# Side-chain swaps in a minibinder against YabP

Target, sporulation protein YabP from Eubacteriales: MKNEEYRRMDLAPHNVILENREHLSVSGVSEVISFDENQVSLVTSMGILTVGGQQLHVEKLNLEVGEIAIAGQIEAMVYEEDQLRRRGFWSRLF

Starting design: SRERERVVMRAYRELVRLFRERVRRAKARGGRHEMEELRELLRIFARILERFLNAVEAGESLEAILELKDELMEEFEEKAEELREEYRRLDQ

However plausible they seem, all the structures and binding effects described here were computed, not measured.

## The second helix and the target's strands

The first mutant, Leu49→Glu in the binder's second helix, was predicted to weaken binding greatly. Leu49 had rested against the target's Phe35, whereas the glutamate version could not be placed reliably on the target. A carboxylate is costly to remove from water, and this nonpolar site probably offered little in return.

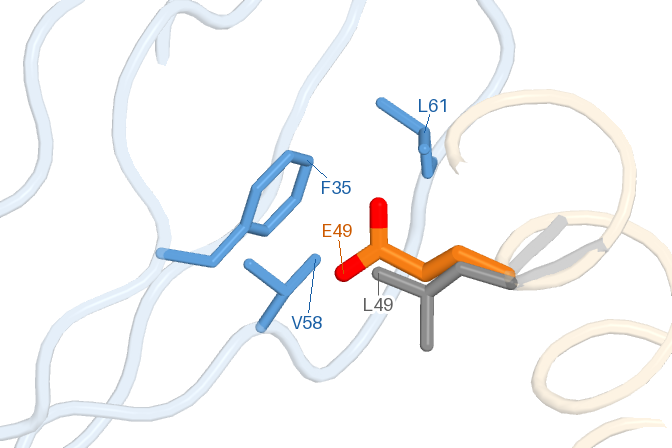
Leu49→Glu laid onto the earlier design's pose near target Phe35, Val58 and Leu61, with the old side chain gray, the new one orange and the target's residues blue. Only one of the repeated predictions is pictured each time, with dashes for its possible hydrogen bonds; only those that persist from model to model count as bonds in the text.

Next door, Glu50→Asp gave a much poorer predicted binder. Glu50 had lain against the target's Leu61, and with aspartate no dependable binding arrangement emerged. The swap preserved the charge but removed one methylene group, suggesting that negative charge alone was not enough here.

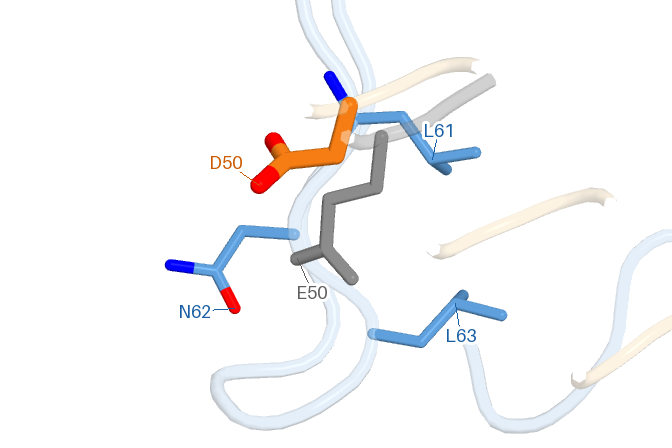
Glu50→Asp beside target Leu61, Asn62 and Leu63.

One turn further along, Leu53→Gly sharply weakened predicted binding. The leucine had covered the target's Val58, Glu59 and Lys60, but the mutant's position on the target was uncertain. Glycine has no side chain to cover that stretch of strand, and its flexibility may also have loosened the helix.

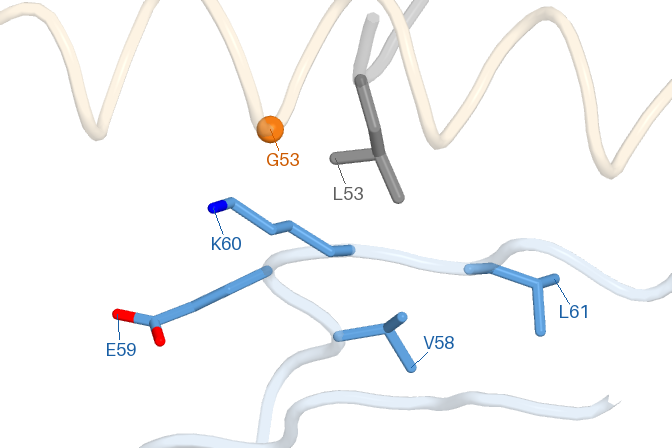
Leu53→Gly beside target Val58, Glu59, Lys60 and Leu61.

## Around the target's Asp36, Leu63 and Phe35

In the binder's first helix, Arg20→His was predicted to strengthen binding, and the mutant became the running best. Arginine had formed a salt bridge with the target's Asp36, and histidine made a hydrogen bond to the same residue. Perhaps the shorter side chain gave up less freedom on binding, although the contacts alone did not settle the reason.

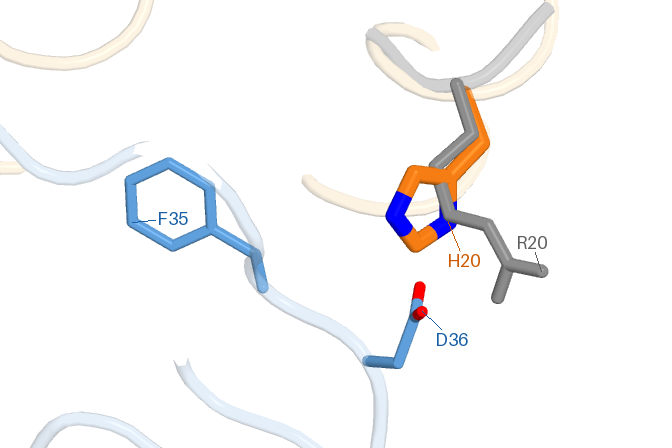
Arg20→His with target Phe35 and Asp36.

With His20 retained, Glu50→Val produced a far poorer predicted binder. In the running best, Glu50 both touched the target's Leu61 and hydrogen-bonded to the backbone of its Leu63. The valine mutant had no trustworthy docked structure. Valine cannot make that side-chain hydrogen bond, and its branching close to the backbone suits a helix poorly, so both features may have contributed.

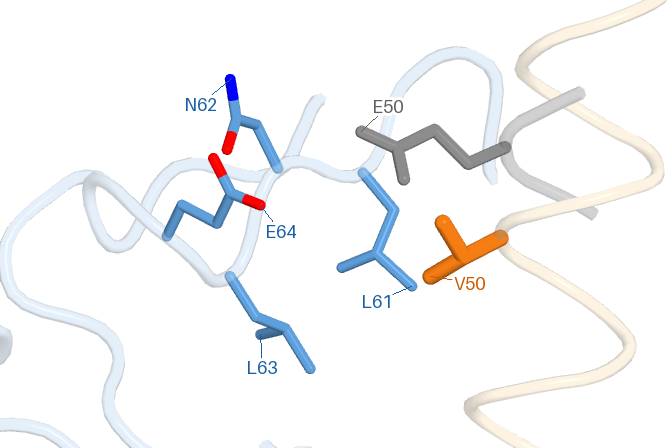
Glu50→Val facing the target's stretch from Leu61 to Glu64.

Phe19→Tyr, in the first helix, made a better predicted binder and was carried forward. Phenylalanine had only grazed the target's Phe35, while tyrosine settled against it, and the binder's Leu49 lost its own contact with that ring. The swap added just a hydroxyl, and no hydrogen bond to the target was seen, so a small change in packing was a plausible source of the gain.

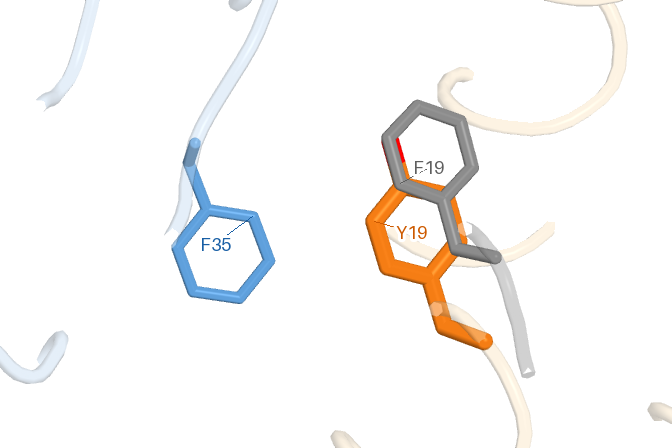
Phe19→Tyr next to target Phe35.

## The middle of the second helix

Leu49→Arg was predicted to weaken binding severely. In the running best, Leu49 now leaned on the target's Val58, but with arginine the complex could not be modelled with confidence. Since both positive and negative side chains had fared badly here, the likely problem was placing any charge against a nonpolar surface.

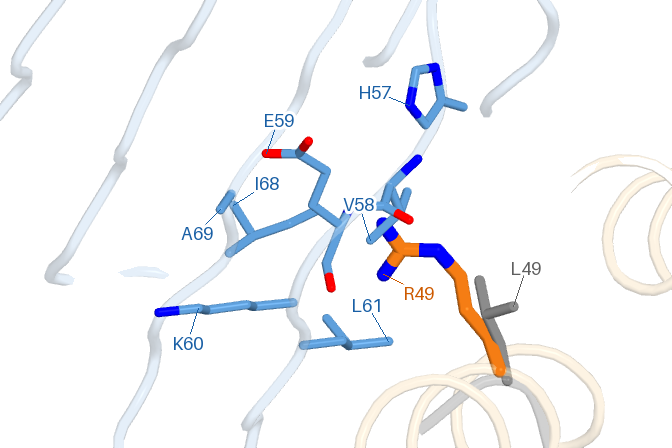
Leu49→Arg laid onto the earlier design's pose, with target His57 to Leu61, Ile68 and Ala69.

Ala46→Leu strengthened predicted binding, and this mutant took over as the running best. Alanine's methyl group had scarcely reached the target's Leu61 and Leu63. Leucine packed against both and also met the target's Val32, probably filling spare room among three hydrophobic side chains. The gain came even though the binder's Tyr19 and Phe45 no longer pressed on the target's Phe35.

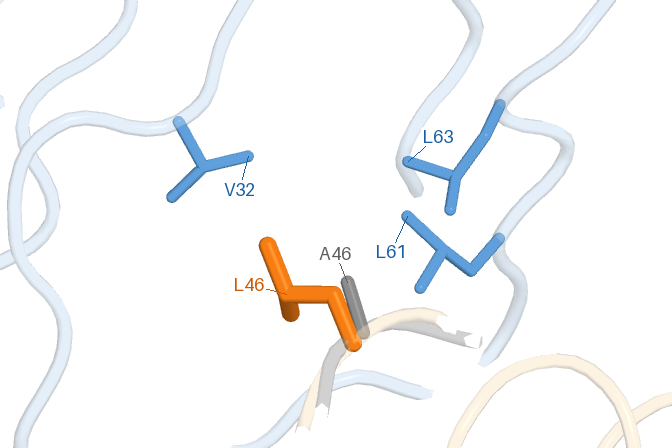
Ala46→Leu among target Val32, Leu61 and Leu63.

The swap Leu53→Gln yielded a much poorer predicted binder. Where leucine had spanned the target's Val58, Glu59 and Lys60, glutamine packed only against Glu59 and hydrogen-bonded to the Val58 backbone. The binder's Glu57 also gained a salt bridge to the target's Lys60. These polar contacts apparently could not make up for the lost nonpolar coverage.

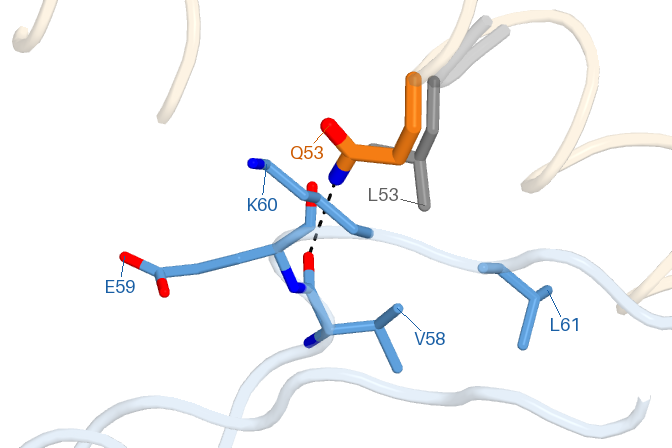
Leu53→Gln along the target strand from Val58 to Leu61.

Predicted binding also fell steeply with Leu53→His. Histidine kept the contacts with the target's Val58 and Glu59 and added a hydrogen bond to the Glu59 backbone, but lost Lys60. Together with the glycine and glutamine mutants, this suggested that the site favored leucine's shape and hydrophobic surface over an extra hydrogen bond.

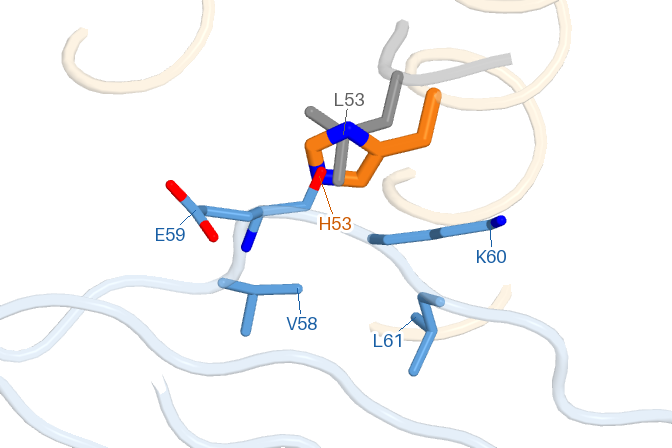
Leu53→His with target Val58, Glu59, Lys60 and Leu61.

## The margins of the interface

Near the start of the second helix, Leu38→Tyr left predicted binding about the same, and the running best stood. Leu38 had touched the target's Phe94 in the starting design, but by now neither leucine nor tyrosine had a lasting contact there. Elsewhere, the binder's Tyr19, Leu42 and Phe45 picked up the target's Phe35 while Leu42 left its Ser34, with no evident net benefit.

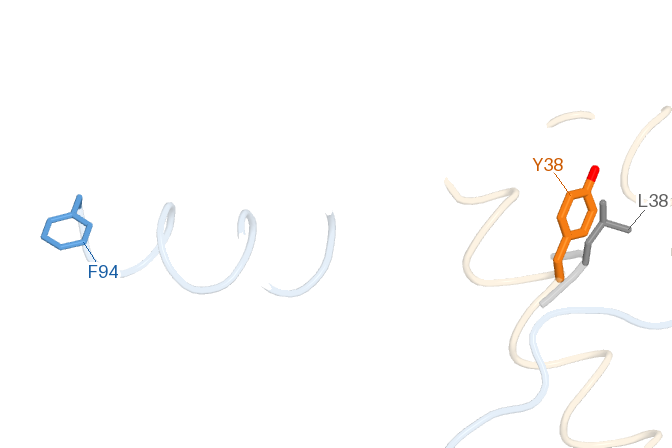
Leu38→Tyr shown with target Phe94.

Tyr19→Leu was neither a better nor a poorer predicted binder, so tyrosine stayed. Tyr19 had been only brushing the target's Phe35, whereas leucine packed against both Phe35 and Phe94. The binder's His20 and Val23 also reached the target's Phe94, and its Lys27 hydrogen-bonded to the target's Leu93 backbone. Extra contacts with this C-terminal end of the target seemed to add little, and position 19 did not appear to need an aromatic ring.

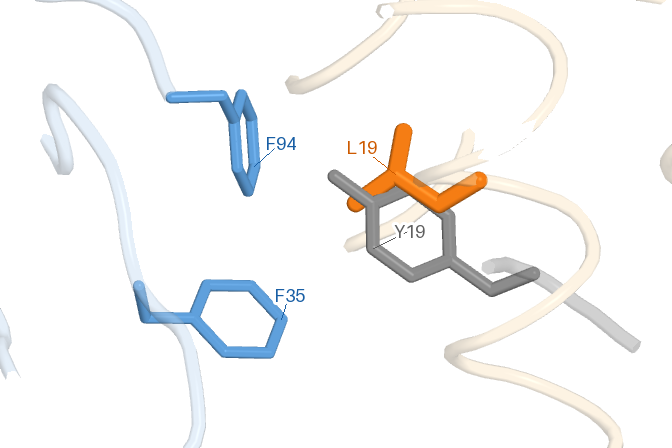
Tyr19→Leu with target Phe35 and Phe94.

Further along the second helix, the binder's Glu57→Gln made little difference to predicted binding and was not kept. Both side chains lay against the target's Lys60. Glutamine is close to glutamate in size but neutral, so the result implied that a negative charge beside this lysine was dispensable.

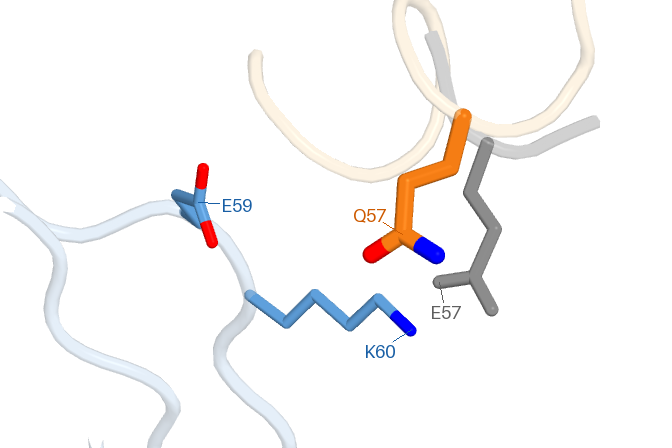
Binder Glu57→Gln near target Glu59 and Lys60.

## Along the target's His57 to Leu63

Glu50→Tyr was predicted to weaken binding substantially. Tyrosine still touched the target's Leu61 and reached Asn62, but it lost both the packing against Leu63 and the hydrogen bond to that residue's backbone. The binder's Tyr19 and Phe45 regained the target's Phe35 without rescuing the mutant. The rigid ring was probably too bulky to take glutamate's place beside the loop.

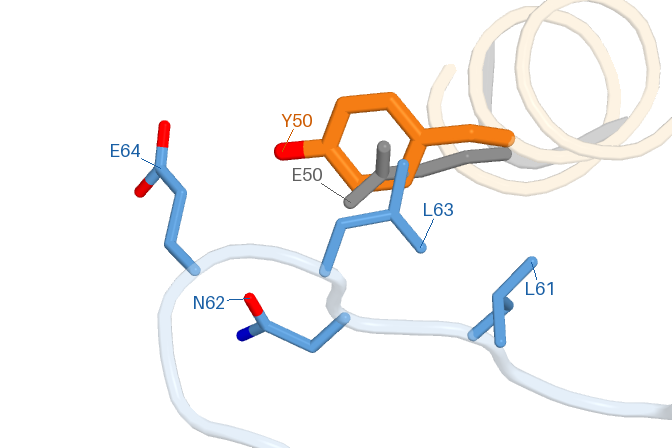
Glu50→Tyr beside target Leu61, Asn62, Leu63 and Glu64.

In the first helix, Tyr12→Leu gave a far poorer predicted binder. Tyrosine had packed against the target's His57 and hydrogen-bonded to the backbone of its Val58, and leucine kept only the His57 contact. Among other shifts, the binder's Arg39 lost a salt bridge to the target's Glu31, while its Glu57 gained one to Lys60. The missing backbone bond was a likely cause, though this swap removed the ring and the hydroxyl together.

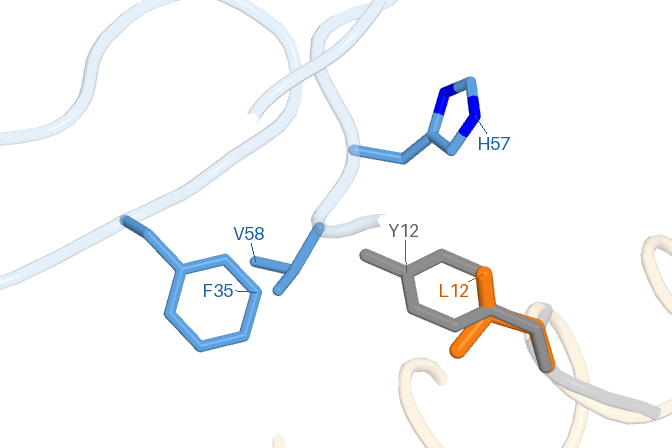
Tyr12→Leu with target Phe35, His57 and Val58.

Shortening the binder's side chain with Glu57→Asp had essentially no effect on predicted binding, and glutamate remained. Glutamate had rested on the target's Lys60, which aspartate hardly reached. With both the charge and the length changed in separate mutants at no clear cost, this contact looked peripheral.

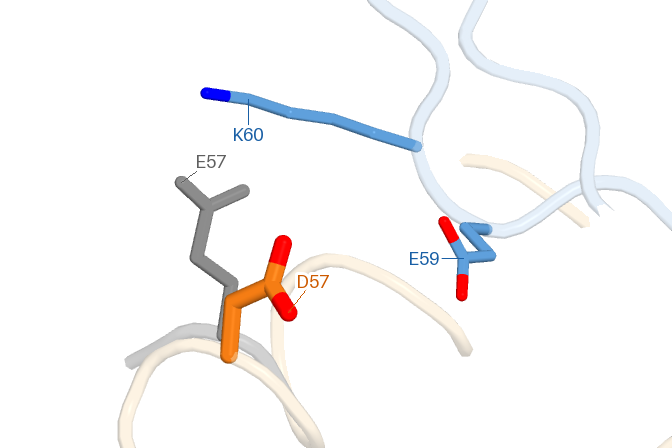
Binder Glu57→Asp near target Glu59 and Lys60.

## The start and center of the second helix

The binder's Met35→Gln left predicted binding roughly level with the running best and was not adopted. Methionine had touched the target's Trp90 and Ser91 in the starting design, but neither it nor glutamine now held a consistent contact, which probably explained the tolerance. The packing around the target's Phe35 and Ser34 shifted just as it had with Leu38→Tyr.

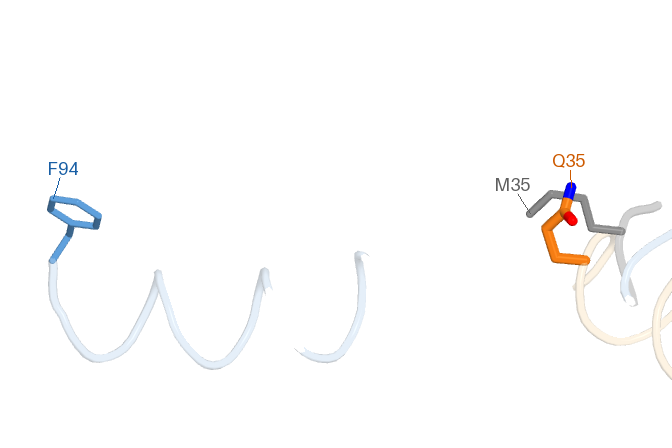
Binder Met35→Gln shown with target Phe94.

Leu49→Phe made a much poorer predicted binder. Like leucine, phenylalanine packed against the target's Val58. The binder even gained contacts, from Leu42 to the target's Phe35 and from Glu57 to its Lys60, so the contacts did not explain the loss. The larger, flat ring may have fitted badly, which would mean that this position needed the right shape as well as a nonpolar side chain.

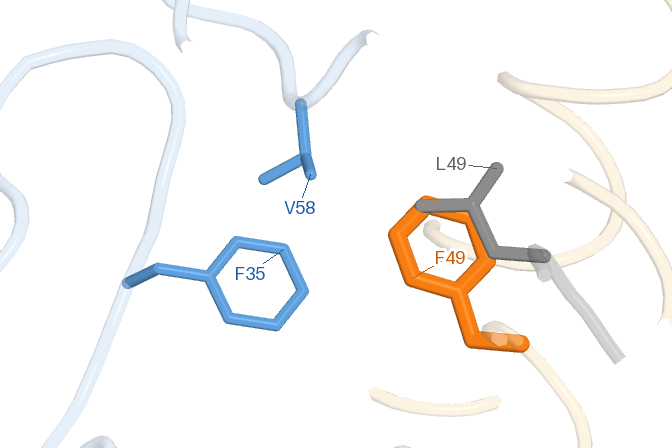
Leu49→Phe with target Phe35 and Val58.

Glu50→Ala was predicted to weaken binding, though by less than the other swaps at this position. Alanine kept the contact with the target's Leu61 but lost the packing and the backbone hydrogen bond at Leu63, which supported a real role for glutamate's reach. Because alanine is small and favors helices, it may have avoided further penalties from the bulk of tyrosine or the poorer helix-forming tendencies of aspartate and valine.

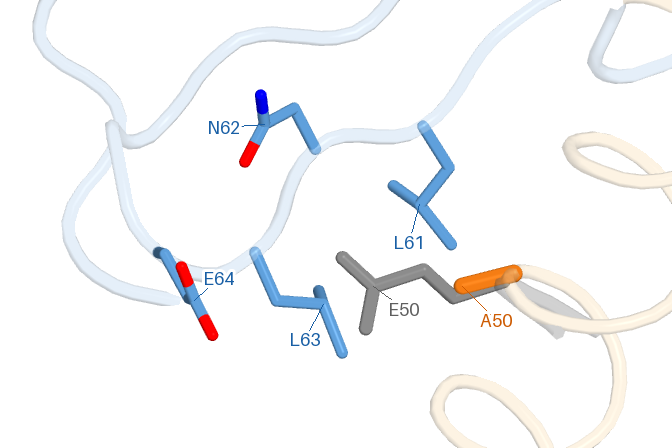
Glu50→Ala facing target Leu61, Asn62, Leu63 and Glu64.

## The final design

The best design overall combined Arg20→His, Phe19→Tyr and Ala46→Leu. It was a far better predicted binder than the starting design, and its interface was modelled with confidence. In this model, His20 packed against the target's Asp36 without the earlier hydrogen bond, and the binder's Val16, rather than Tyr19, lay against the target's Phe35. The gains at positions 19 and 20 were therefore harder to tie to a lasting contact than the gain at 46.

Final sequence: SRERERVVMRAYRELVRLYHERVRRAKARGGRHEMEELRELLRIFLRILERFLNAVEAGESLEAILELKDELMEEFEEKAEELREEYRRLDQ

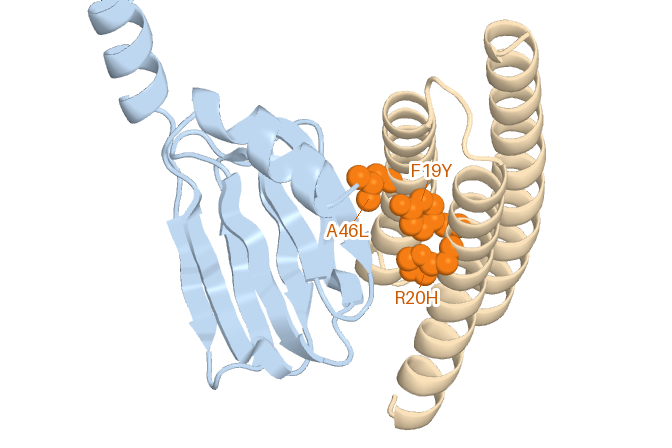
The whole final complex, with the target pale blue, the binder pale orange and the side chains that differ from the start shown as orange spheres.

## What YabP wants from a binder

The predictions favored a row of leucines along the binder's second helix. Leu46 sat among the target's Val32, Leu61 and Leu63, Leu49 met its Val58, and Leu53 covered Val58 through Lys60. The binder's Leu42 extended the row over the target's Val32 to Ser34, but was never swapped. The models disfavored charges or an aromatic ring at position 49, and glycine or polar side chains at 53.

They also favored two side chains able to hydrogen-bond to the target's backbone: Tyr12 at Val58, and Glu50 at Leu63. Leucine was a poor substitute for the first, and shorter or bulkier residues were poor substitutes for the second. Near the target's Asp36 and Phe35, histidine was preferred to arginine at binder position 20, and tyrosine to phenylalanine at 19, where leucine served about as well.

Binder positions 35, 38 and 57 tolerated the swaps tried, and added contacts with the target's C-terminal end brought no clear predicted gain. Above all, the predictions favored well-fitted aliphatic packing against the target's strands, with both backbone hydrogen bonds left intact.